# Designing a minibinder against a YolD-like protein

A tryptophan lies almost at the end of our target's chain, on one of the strands that make up the binding site. The target is a YolD-like protein from Shimazuella, possibly a single domain of it, and our binder has 71 residues. Every structure and binding outcome here comes from computation, and none from an assay.

Here is the target: MYRSLLETSQALPIPAVPYITMENDIMYKLEHAFSIEKPLLILYQSPFGHHQFSGYITEIATHDQWICMENGMLTKRIGIEDILLVVEWK

And here is the starting binder: QNQFEVEISYSKKAKDPRVLALIARVFMAALGLSEEEVRDILIDKFGVSPETAEEAIRRGKEQIEAFRRQQ

Computed backbone of the complex, before any changes:
């Protein structure tokens, strides 16, 4: 009788994958992050290609459908319909 | 030990292959995900084909390598 070290070793730990949820409402995410002053990483498009901005939302113009964001150096106005991905670390 | 909670919202426009490559780059370089983890997310959550997911990963890796060569 002998015991396999692998048999006694375990259910292996589940890989530490980020909890990822798919939101159907980008606008809700923007408003929420703005209200709690949380930074976001935003991927967006323009006529010149695809861009990335990480920073804080400083203004949301719901009627005109744009946001303003800033980090320590740059300020950017981004059309909400141009936003492709919003990443928020909890 | 560390709980990584990341909420991601995406537009249907994000299924463009060029955008998917940028997303794959963000997942690997910024979030530290493995190729297998990125592949699984793209297929299971974004609903793209395995072929589309592999192409996005390949292009994302190329972009990461190009950036590192400029360092």
């Amino acid at each position: 009788m002998y015991r396999s070290l692998l048999e006694t070793s375990q259910a292996l730990p589940i890989p530490a994958v980020p909890y990822i949820t798919m939101e159907n409402d980008i606008m809700y995410k923007l408003e929420h992050a703005f209200s709690i002053e949380k930074p976001l990483l935003i991927l967006y498009q323009s006529p010149f290609g695809h861009h990335q901005f990480s920073g804080y939302i400083t203004e949301i113009a719901t009627h005109d459908q744009w946001i303003c964001m800033e980090n320590g150096m740059l300020t950017k106005r981004i059309g909400i319909e141009d936003i492709l991905l919003v990443v928020e670390w909890k | 030990q560390n709980q990584f909670e990341v909420e991601i919202s995406y537009s249907k426009k994000a299924k463009d292959p060029r955008v998917l490559a940028l997303i794959a780059r963000v997942f690997m370089a910024a979030l530290g995900l493995s190729e297998e983890e990125v592949r699984d997310i793209l297929i299971d959550k974004f609903g793209v084909s395995p072929e589309t997911a592999e192409e996005a990963i390949r292009r994302g890796k190329e972009q990461i390598e190009a950036f590192r060569r400029q360092q």

That tryptophan is the target's Trp89. The binder's first strand makes backbone hydrogen bonds with two target strands, one carrying Tyr19 to Glu23 and the other Leu84 to Trp89, while two binder helices cover nearby side chains. We make each replacement in the best design so far, which we call the incumbent.

## 1. Phe46 to Trp

We begin in the binder's second helix, where Phe46 rests against the target's Met22 and Leu85. With Trp here, predicted engagement with the target remains steady.

The larger ring meets the same partners, and binder Leu22 picks up the target's His50. There seems to be room for extra bulk but no reward for it, so we keep the starting design.

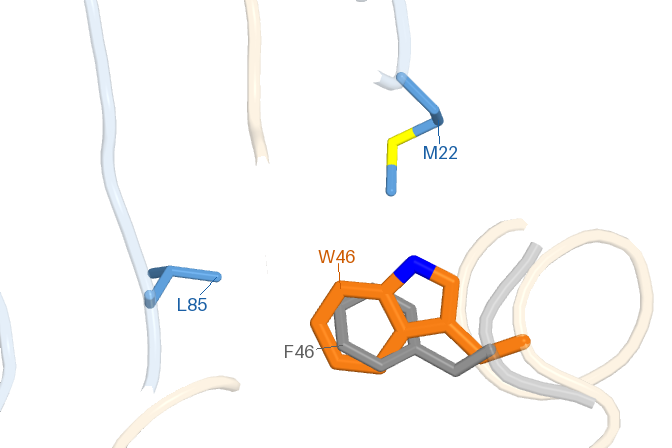
Phe46 to Trp beside the target's Met22 and Leu85, with the old binder laid onto the new pose; in close-ups the old side chain is gray, the new one orange and target residues blue. In every panel, a dashed line is a polar contact in that particular model; the description keeps to bonds found in a majority of the models.

## 2. Ala14 to Ile

Ala14, in the loop after the binder's first strand, only grazes the target's Leu84. The Ile variant is expected to keep the incumbent's affinity.

Ile does reach Leu84, but binder Ser11 loses its side-chain contact there, and binder Lys13 loses its hydrogen bond to the backbone of the target's Glu81. Gains and losses probably cancel, and Ala stays.

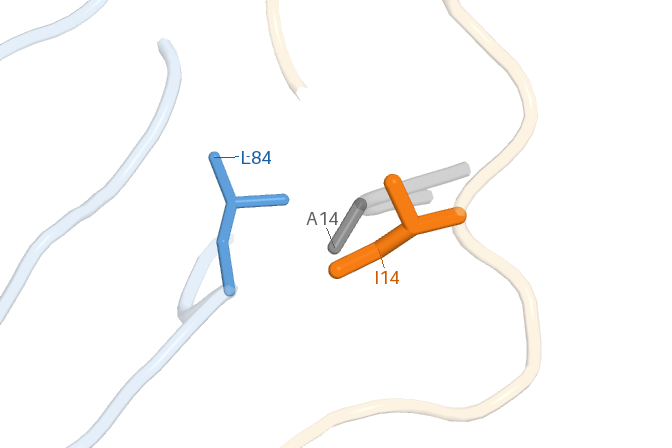
Ala14 to Ile near the target's Leu84, with the old binder laid onto the new pose.

## 3. Glu7 to Arg

Glu7, on the binder's strand, has mixed company: it forms salt bridges with the target's Lys29 and Lys90, yet sits close to the acidic Glu23 and Glu88. If the binder takes on Arg, the model suggests its engagement will be impaired.

Arg bridges to Glu23, but now faces both lysines with a like charge. Pairing with those lysines is apparently worth more, so we keep Glu.

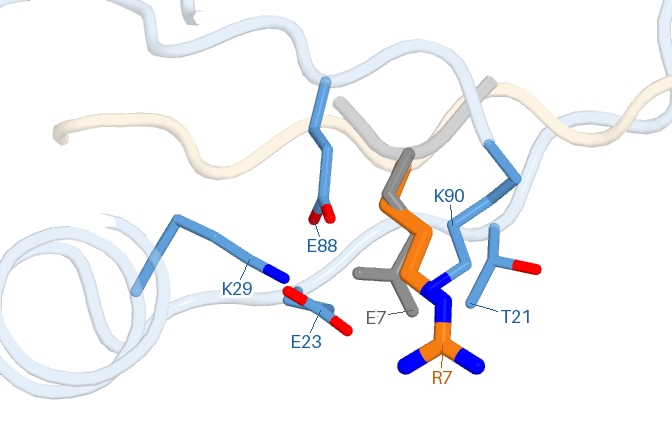
Glu7 to Arg among the target's Glu23, Lys29, Glu88 and Lys90.

## 4. Leu31 to Arg

Leu31, in the binder's first helix, leans on the target's Trp89. With Arg, the modelled complex seems far more loosely bound.

The model can no longer place the binder with confidence. A likely reason is that a charge is costly to bury where leucine offered a nonpolar surface. Leu stays.

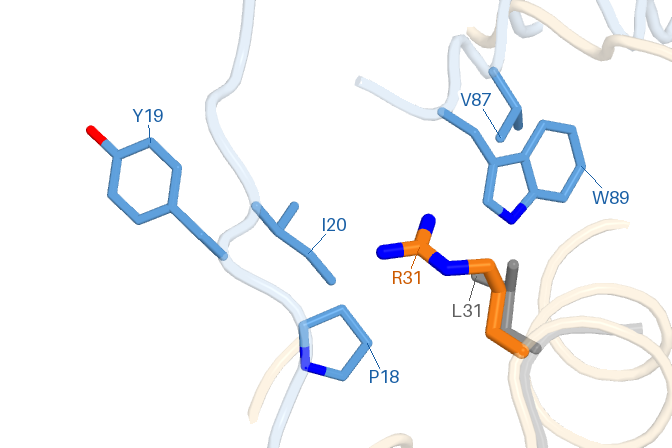
Leu31 to Arg near the target's Pro18, Ile20, Val87 and Trp89, with the variant laid onto the earlier design's pose.

## 5. Ser9 to Ala

Back on the binder's strand, Ser9 touches the target's Glu23 and bonds through its backbone to Val86. The prediction marks Ala as affinity-enhancing, and we have a new incumbent.

Ala keeps the backbone bond and nestles against the target's Ile26 and Lys29. Further along, binder Asn2 and Phe4 gain backbone bonds to the target's Val17, although a few side-chain contacts lapse elsewhere. Shedding the hydroxyl may let the strand settle more snugly beside the nonpolar Ile26.

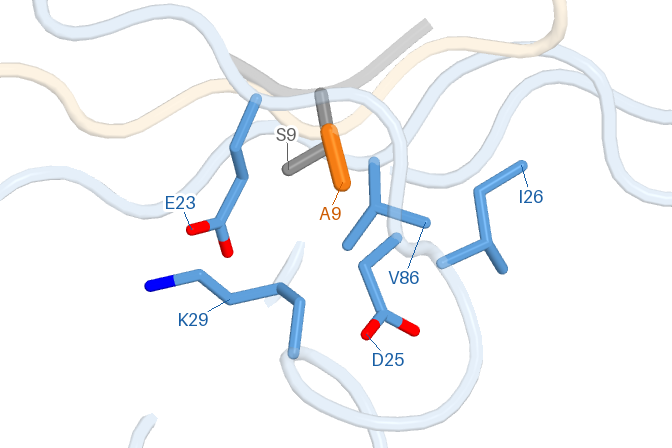
Ser9 to Ala with the target's Glu23, Ile26, Lys29 and Val86.

## 6. Ala9 to Arg

Now we take that Ala9, next to the target's Ile26 and Lys29, and make it Arg. This variant is predicted to show much weaker binding than the incumbent.

The model finds no reliable way to seat the binder. A long, charged side chain probably cannot fit where a methyl group sat, and Lys29 may repel it too. We keep Ala.

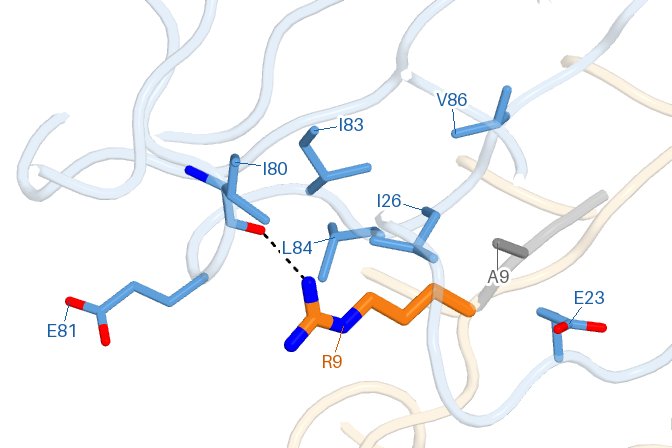
Ala9 to Arg, shown with the target's Glu23, Ile26, Glu81, Leu84 and Val86.

## 7. Phe27 to Val

Phe27, in the binder's first helix, lies against the target's Leu85. With Val, predicted engagement fades sharply.

Val makes no consistent contact with the target, and the binder's strand loses its backbone bonds to the target's Val17. The ring may be filling space that holds helix, strand and target in position. Phe stays.

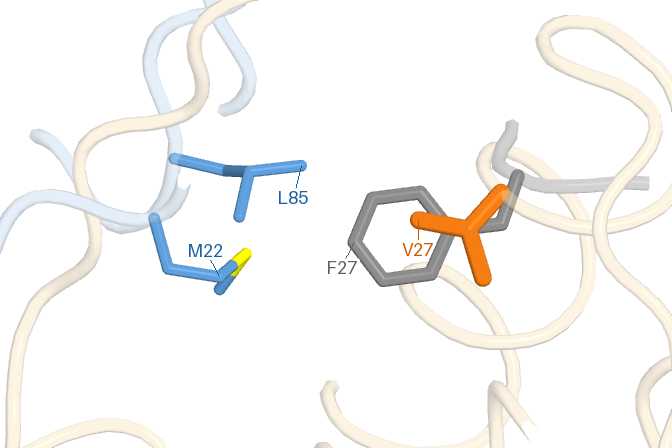
Phe27 to Val near the target's Met22 and Leu85.

## 8. Arg18 to Glu

Arg18, early in the same helix, touches the target's His50. The Glu variant is predicted to match the incumbent's affinity.

Glu touches His50 as well, and nothing else changes. Charge seems to matter little at this spot, and we carry on with Arg.

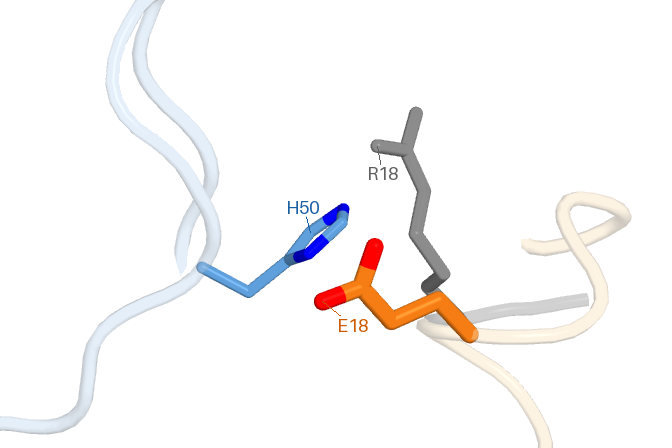
Arg18 to Glu beside the target's His50.

## 9. Val19 to Trp and Leu22 to Tyr

Here we change two residues of that helix together. Val19 contacts the target's His50 and Leu84, and Leu22 contacts its Leu43 and His50. If the binder takes on both aromatics, its predicted engagement is severely impaired.

Both keep their old partners, while Trp adds a hydrogen bond to the target's Gln45 and Tyr adds one to its Gln52. These contacts do not explain the result. Crowding is possible, but we cannot assign blame to either replacement, and we take neither.

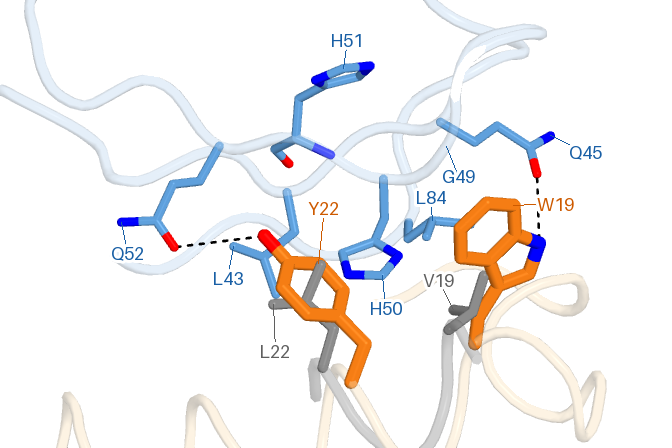
Val19 to Trp and Leu22 to Tyr with the target's Leu43, Gln45, His50, Gln52 and Leu84.

## 10. Phe27 to Trp

We return to the binder's Phe27, against the target's Leu85, and enlarge the ring. With Trp, the computed complex seems much more loosely bound.

For all its size, Trp scarcely reaches Leu85, and the backbone bonds to the target's Val17 disappear, just as with Val. Since both smaller and larger side chains fare badly, this space probably needs the shape of Phe, which we keep.

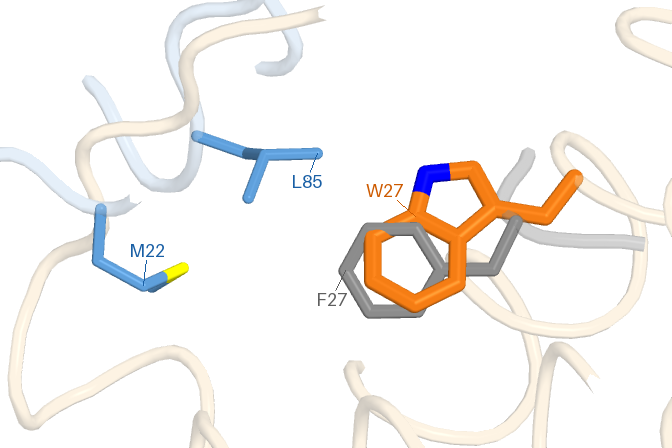
Phe27 to Trp near the target's Met22 and Leu85.

## 11. Ala9 to Phe

This design puts an uncharged ring at the binder's Ala9, beside the target's Ile26 and Lys29. The variant is predicted to be strongly affinity-lowering.

Phe touches the target's Thr21, Glu23, Lys29 and Val86, but the binder shifts, and its Phe4 comes away from the target's Val17 and Pro18. Taken with Ser and Arg, this suggests a position that needs to be small and does best when also nonpolar. Ala stays.

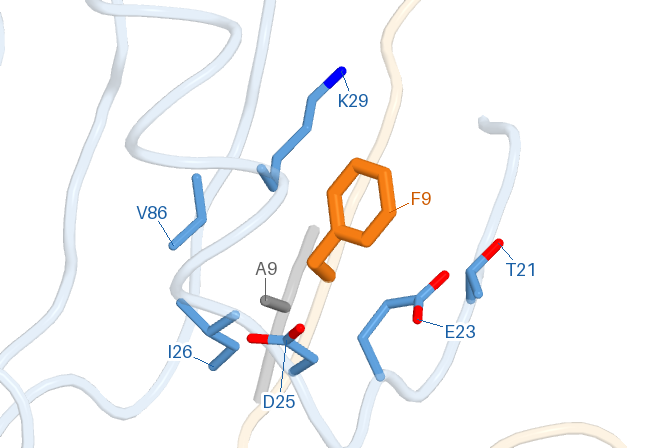
Ala9 to Phe among the target's Thr21, Glu23, Ile26, Lys29 and Val86.

## 12. Ile23 to Val and Ala30 to Asn

Both residues are in the binder's first helix, where Ile23 just brushes the target's Leu43 and Ala30 hardly meets its Trp89. The double variant is expected to bind more strongly, and it becomes the incumbent.

Val contacts the target's Leu85, and Asn reaches its Leu41. Binder Glu5 gains a hydrogen bond to the target's Thr21, while binder Phe4 lets go of the target's Val17. The helix may be better seated, though we cannot say which replacement is responsible.

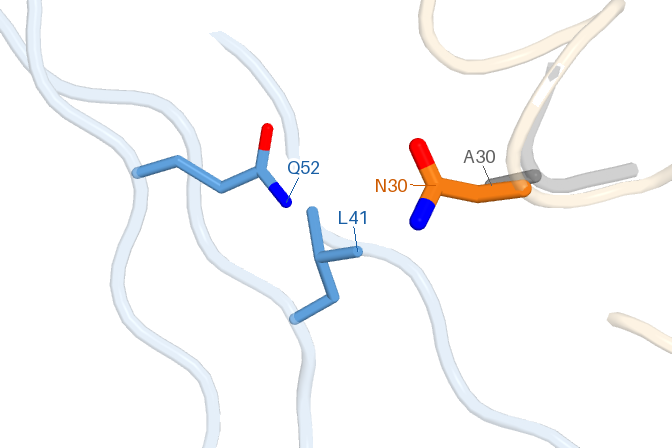
Ala30 to Asn with the target's Leu41 and Gln52.

## 13. Tyr10 to Phe

Tyr10, at the end of the binder's strand, rests on the target's Met22. With Phe, predicted engagement intensifies, and this design takes over as incumbent.

The ring still meets Met22. Binder Phe4 regains the target's Val17, backbone bond included, and binder Ile8 recovers the target's Val87. The Tyr hydroxyl made no hydrogen bond to the target, so removing it plausibly suits these nonpolar surroundings.

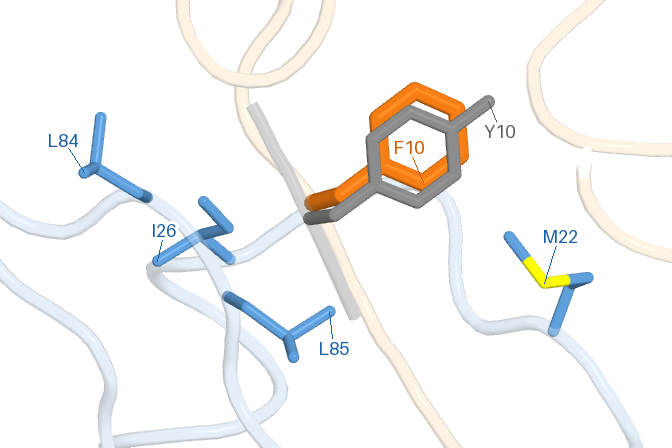
Tyr10 to Phe among the target's Met22, Ile26, Leu84 and Leu85.

## 14. Ser11 to Tyr

Next door, the binder's Ser11 touches the target's Leu84 and shares a backbone hydrogen bond with it. The Tyr variant is predicted to lose a great deal of affinity.

The binder shifts: Tyr lands on the target's Ile20 and Met22, and the backbone bonds to Leu84 and Val17 are gone. The ring is probably too bulky for the place Ser occupies, so Ser stays.

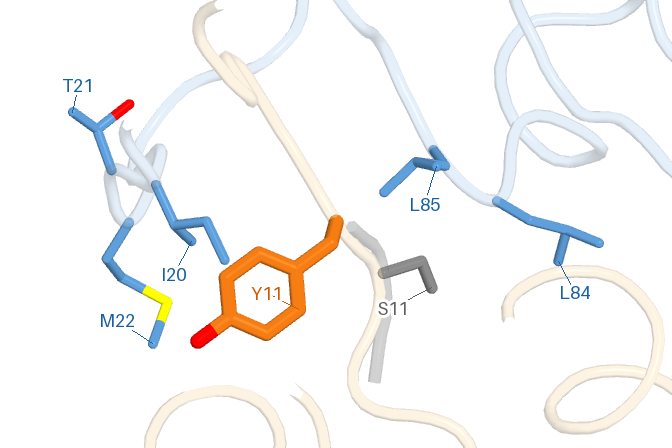
Ser11 to Tyr with the target's Ile20, Met22, Leu84 and Leu85, the old binder laid onto the new pose.

## 15. Ile8 to Phe

Ile8, in the middle of the binder's strand, contacts the target's Ile20, Met22 and Val87, with backbone bonds to Thr21 and Glu23. If the binder takes on Phe, its predicted engagement is preserved.

Phe keeps those bonds, stays against Ile20 and Met22, and trades Val87 for Thr21 and Leu85. This patch appears to accept either hydrophobic shape, and the incumbent stands with Ile.

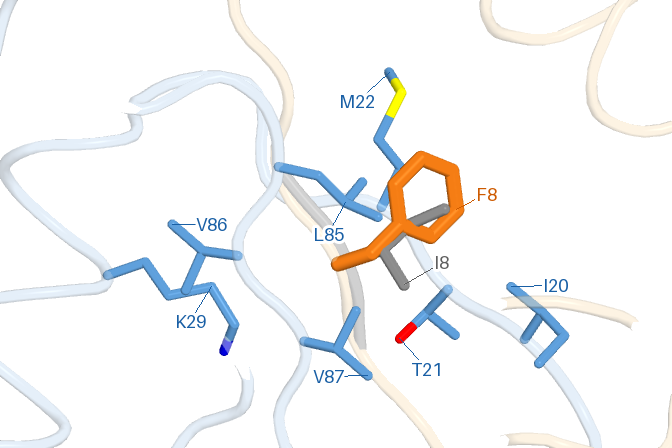
Ile8 to Phe among the target's Ile20, Thr21, Met22, Leu85 and Val87.

## 16. Phe4 to Leu and Lys45 to Ala

Phe4, early in the binder's strand, spreads across the target's Ala16, Val17, Pro18 and Trp89, with backbone bonds to Val17 and Tyr19. Lys45, in the second helix, touches the target's Met22. With Leu and Ala in their places, the modelled complex seems more loosely bound.

Ala still touches Met22, but Leu retains only a glancing contact with Tyr19, and binder Asn2 loses its bond to Val17. That points toward the missing ring, although neither replacement is tested alone. We take neither.

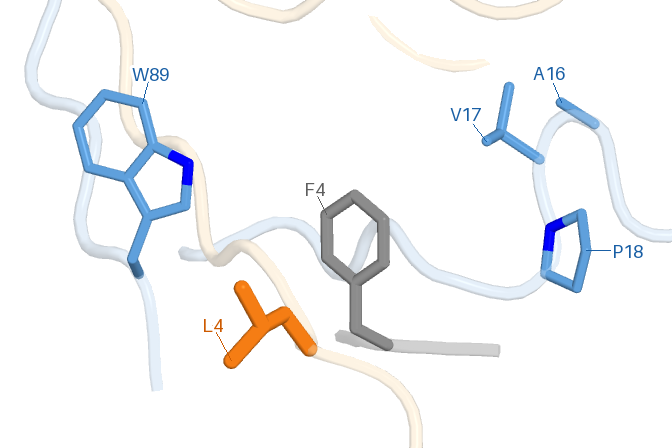
Phe4 to Leu with the target's Ala16, Val17, Pro18 and Trp89.

## What this target asks of a binder

The best design overall is design 13, which carries Ser9 to Ala, Tyr10 to Phe, Ile23 to Val and Ala30 to Asn. It is predicted to bind far better than the start, and the model is confident of its interface.

Here is its sequence: QNQFEVEIAFSKKAKDPRVLALVARVFMANLGLSEEEVRDILIDKFGVSPETAEEAIRRGKEQIEAFRRQQ

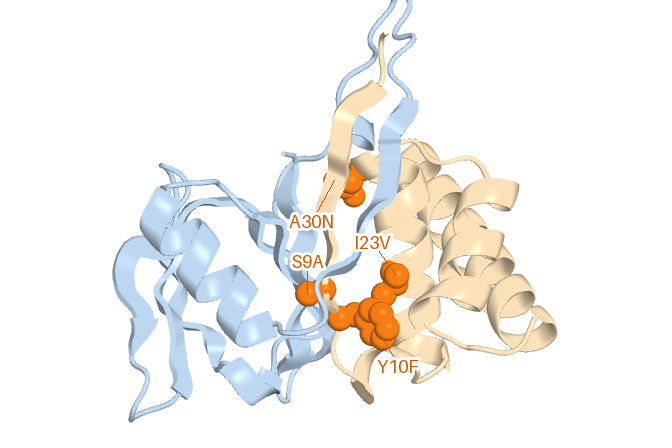
The whole final complex, with the target pale blue, the binder pale orange and the side chains that differ from the start as orange spheres.

The predictions favor a binder strand that keeps its backbone pairing with both target strands, all the way out to the target's Val17. Along that strand, they favor an acid at position 7 for the target's Lys29 and Lys90, a hydrophobic residue at 8, a tiny nonpolar one at 9, Phe over Tyr at 10 and a small residue at 11. Phe at 4 probably helps hold the other end.

In the binder's first helix, they favor Phe at 27, Leu at 31 against the target's Trp89, and Val23 with Asn30 as a pair. Positions 14, 18 and 46 tolerate the replacements we try, without gain. The changes to avoid, according to the predictions, are Arg at 7, 9 or 31, large rings at 9 or 11, a smaller or larger side chain at 27, and aromatics at 19 and 22 together.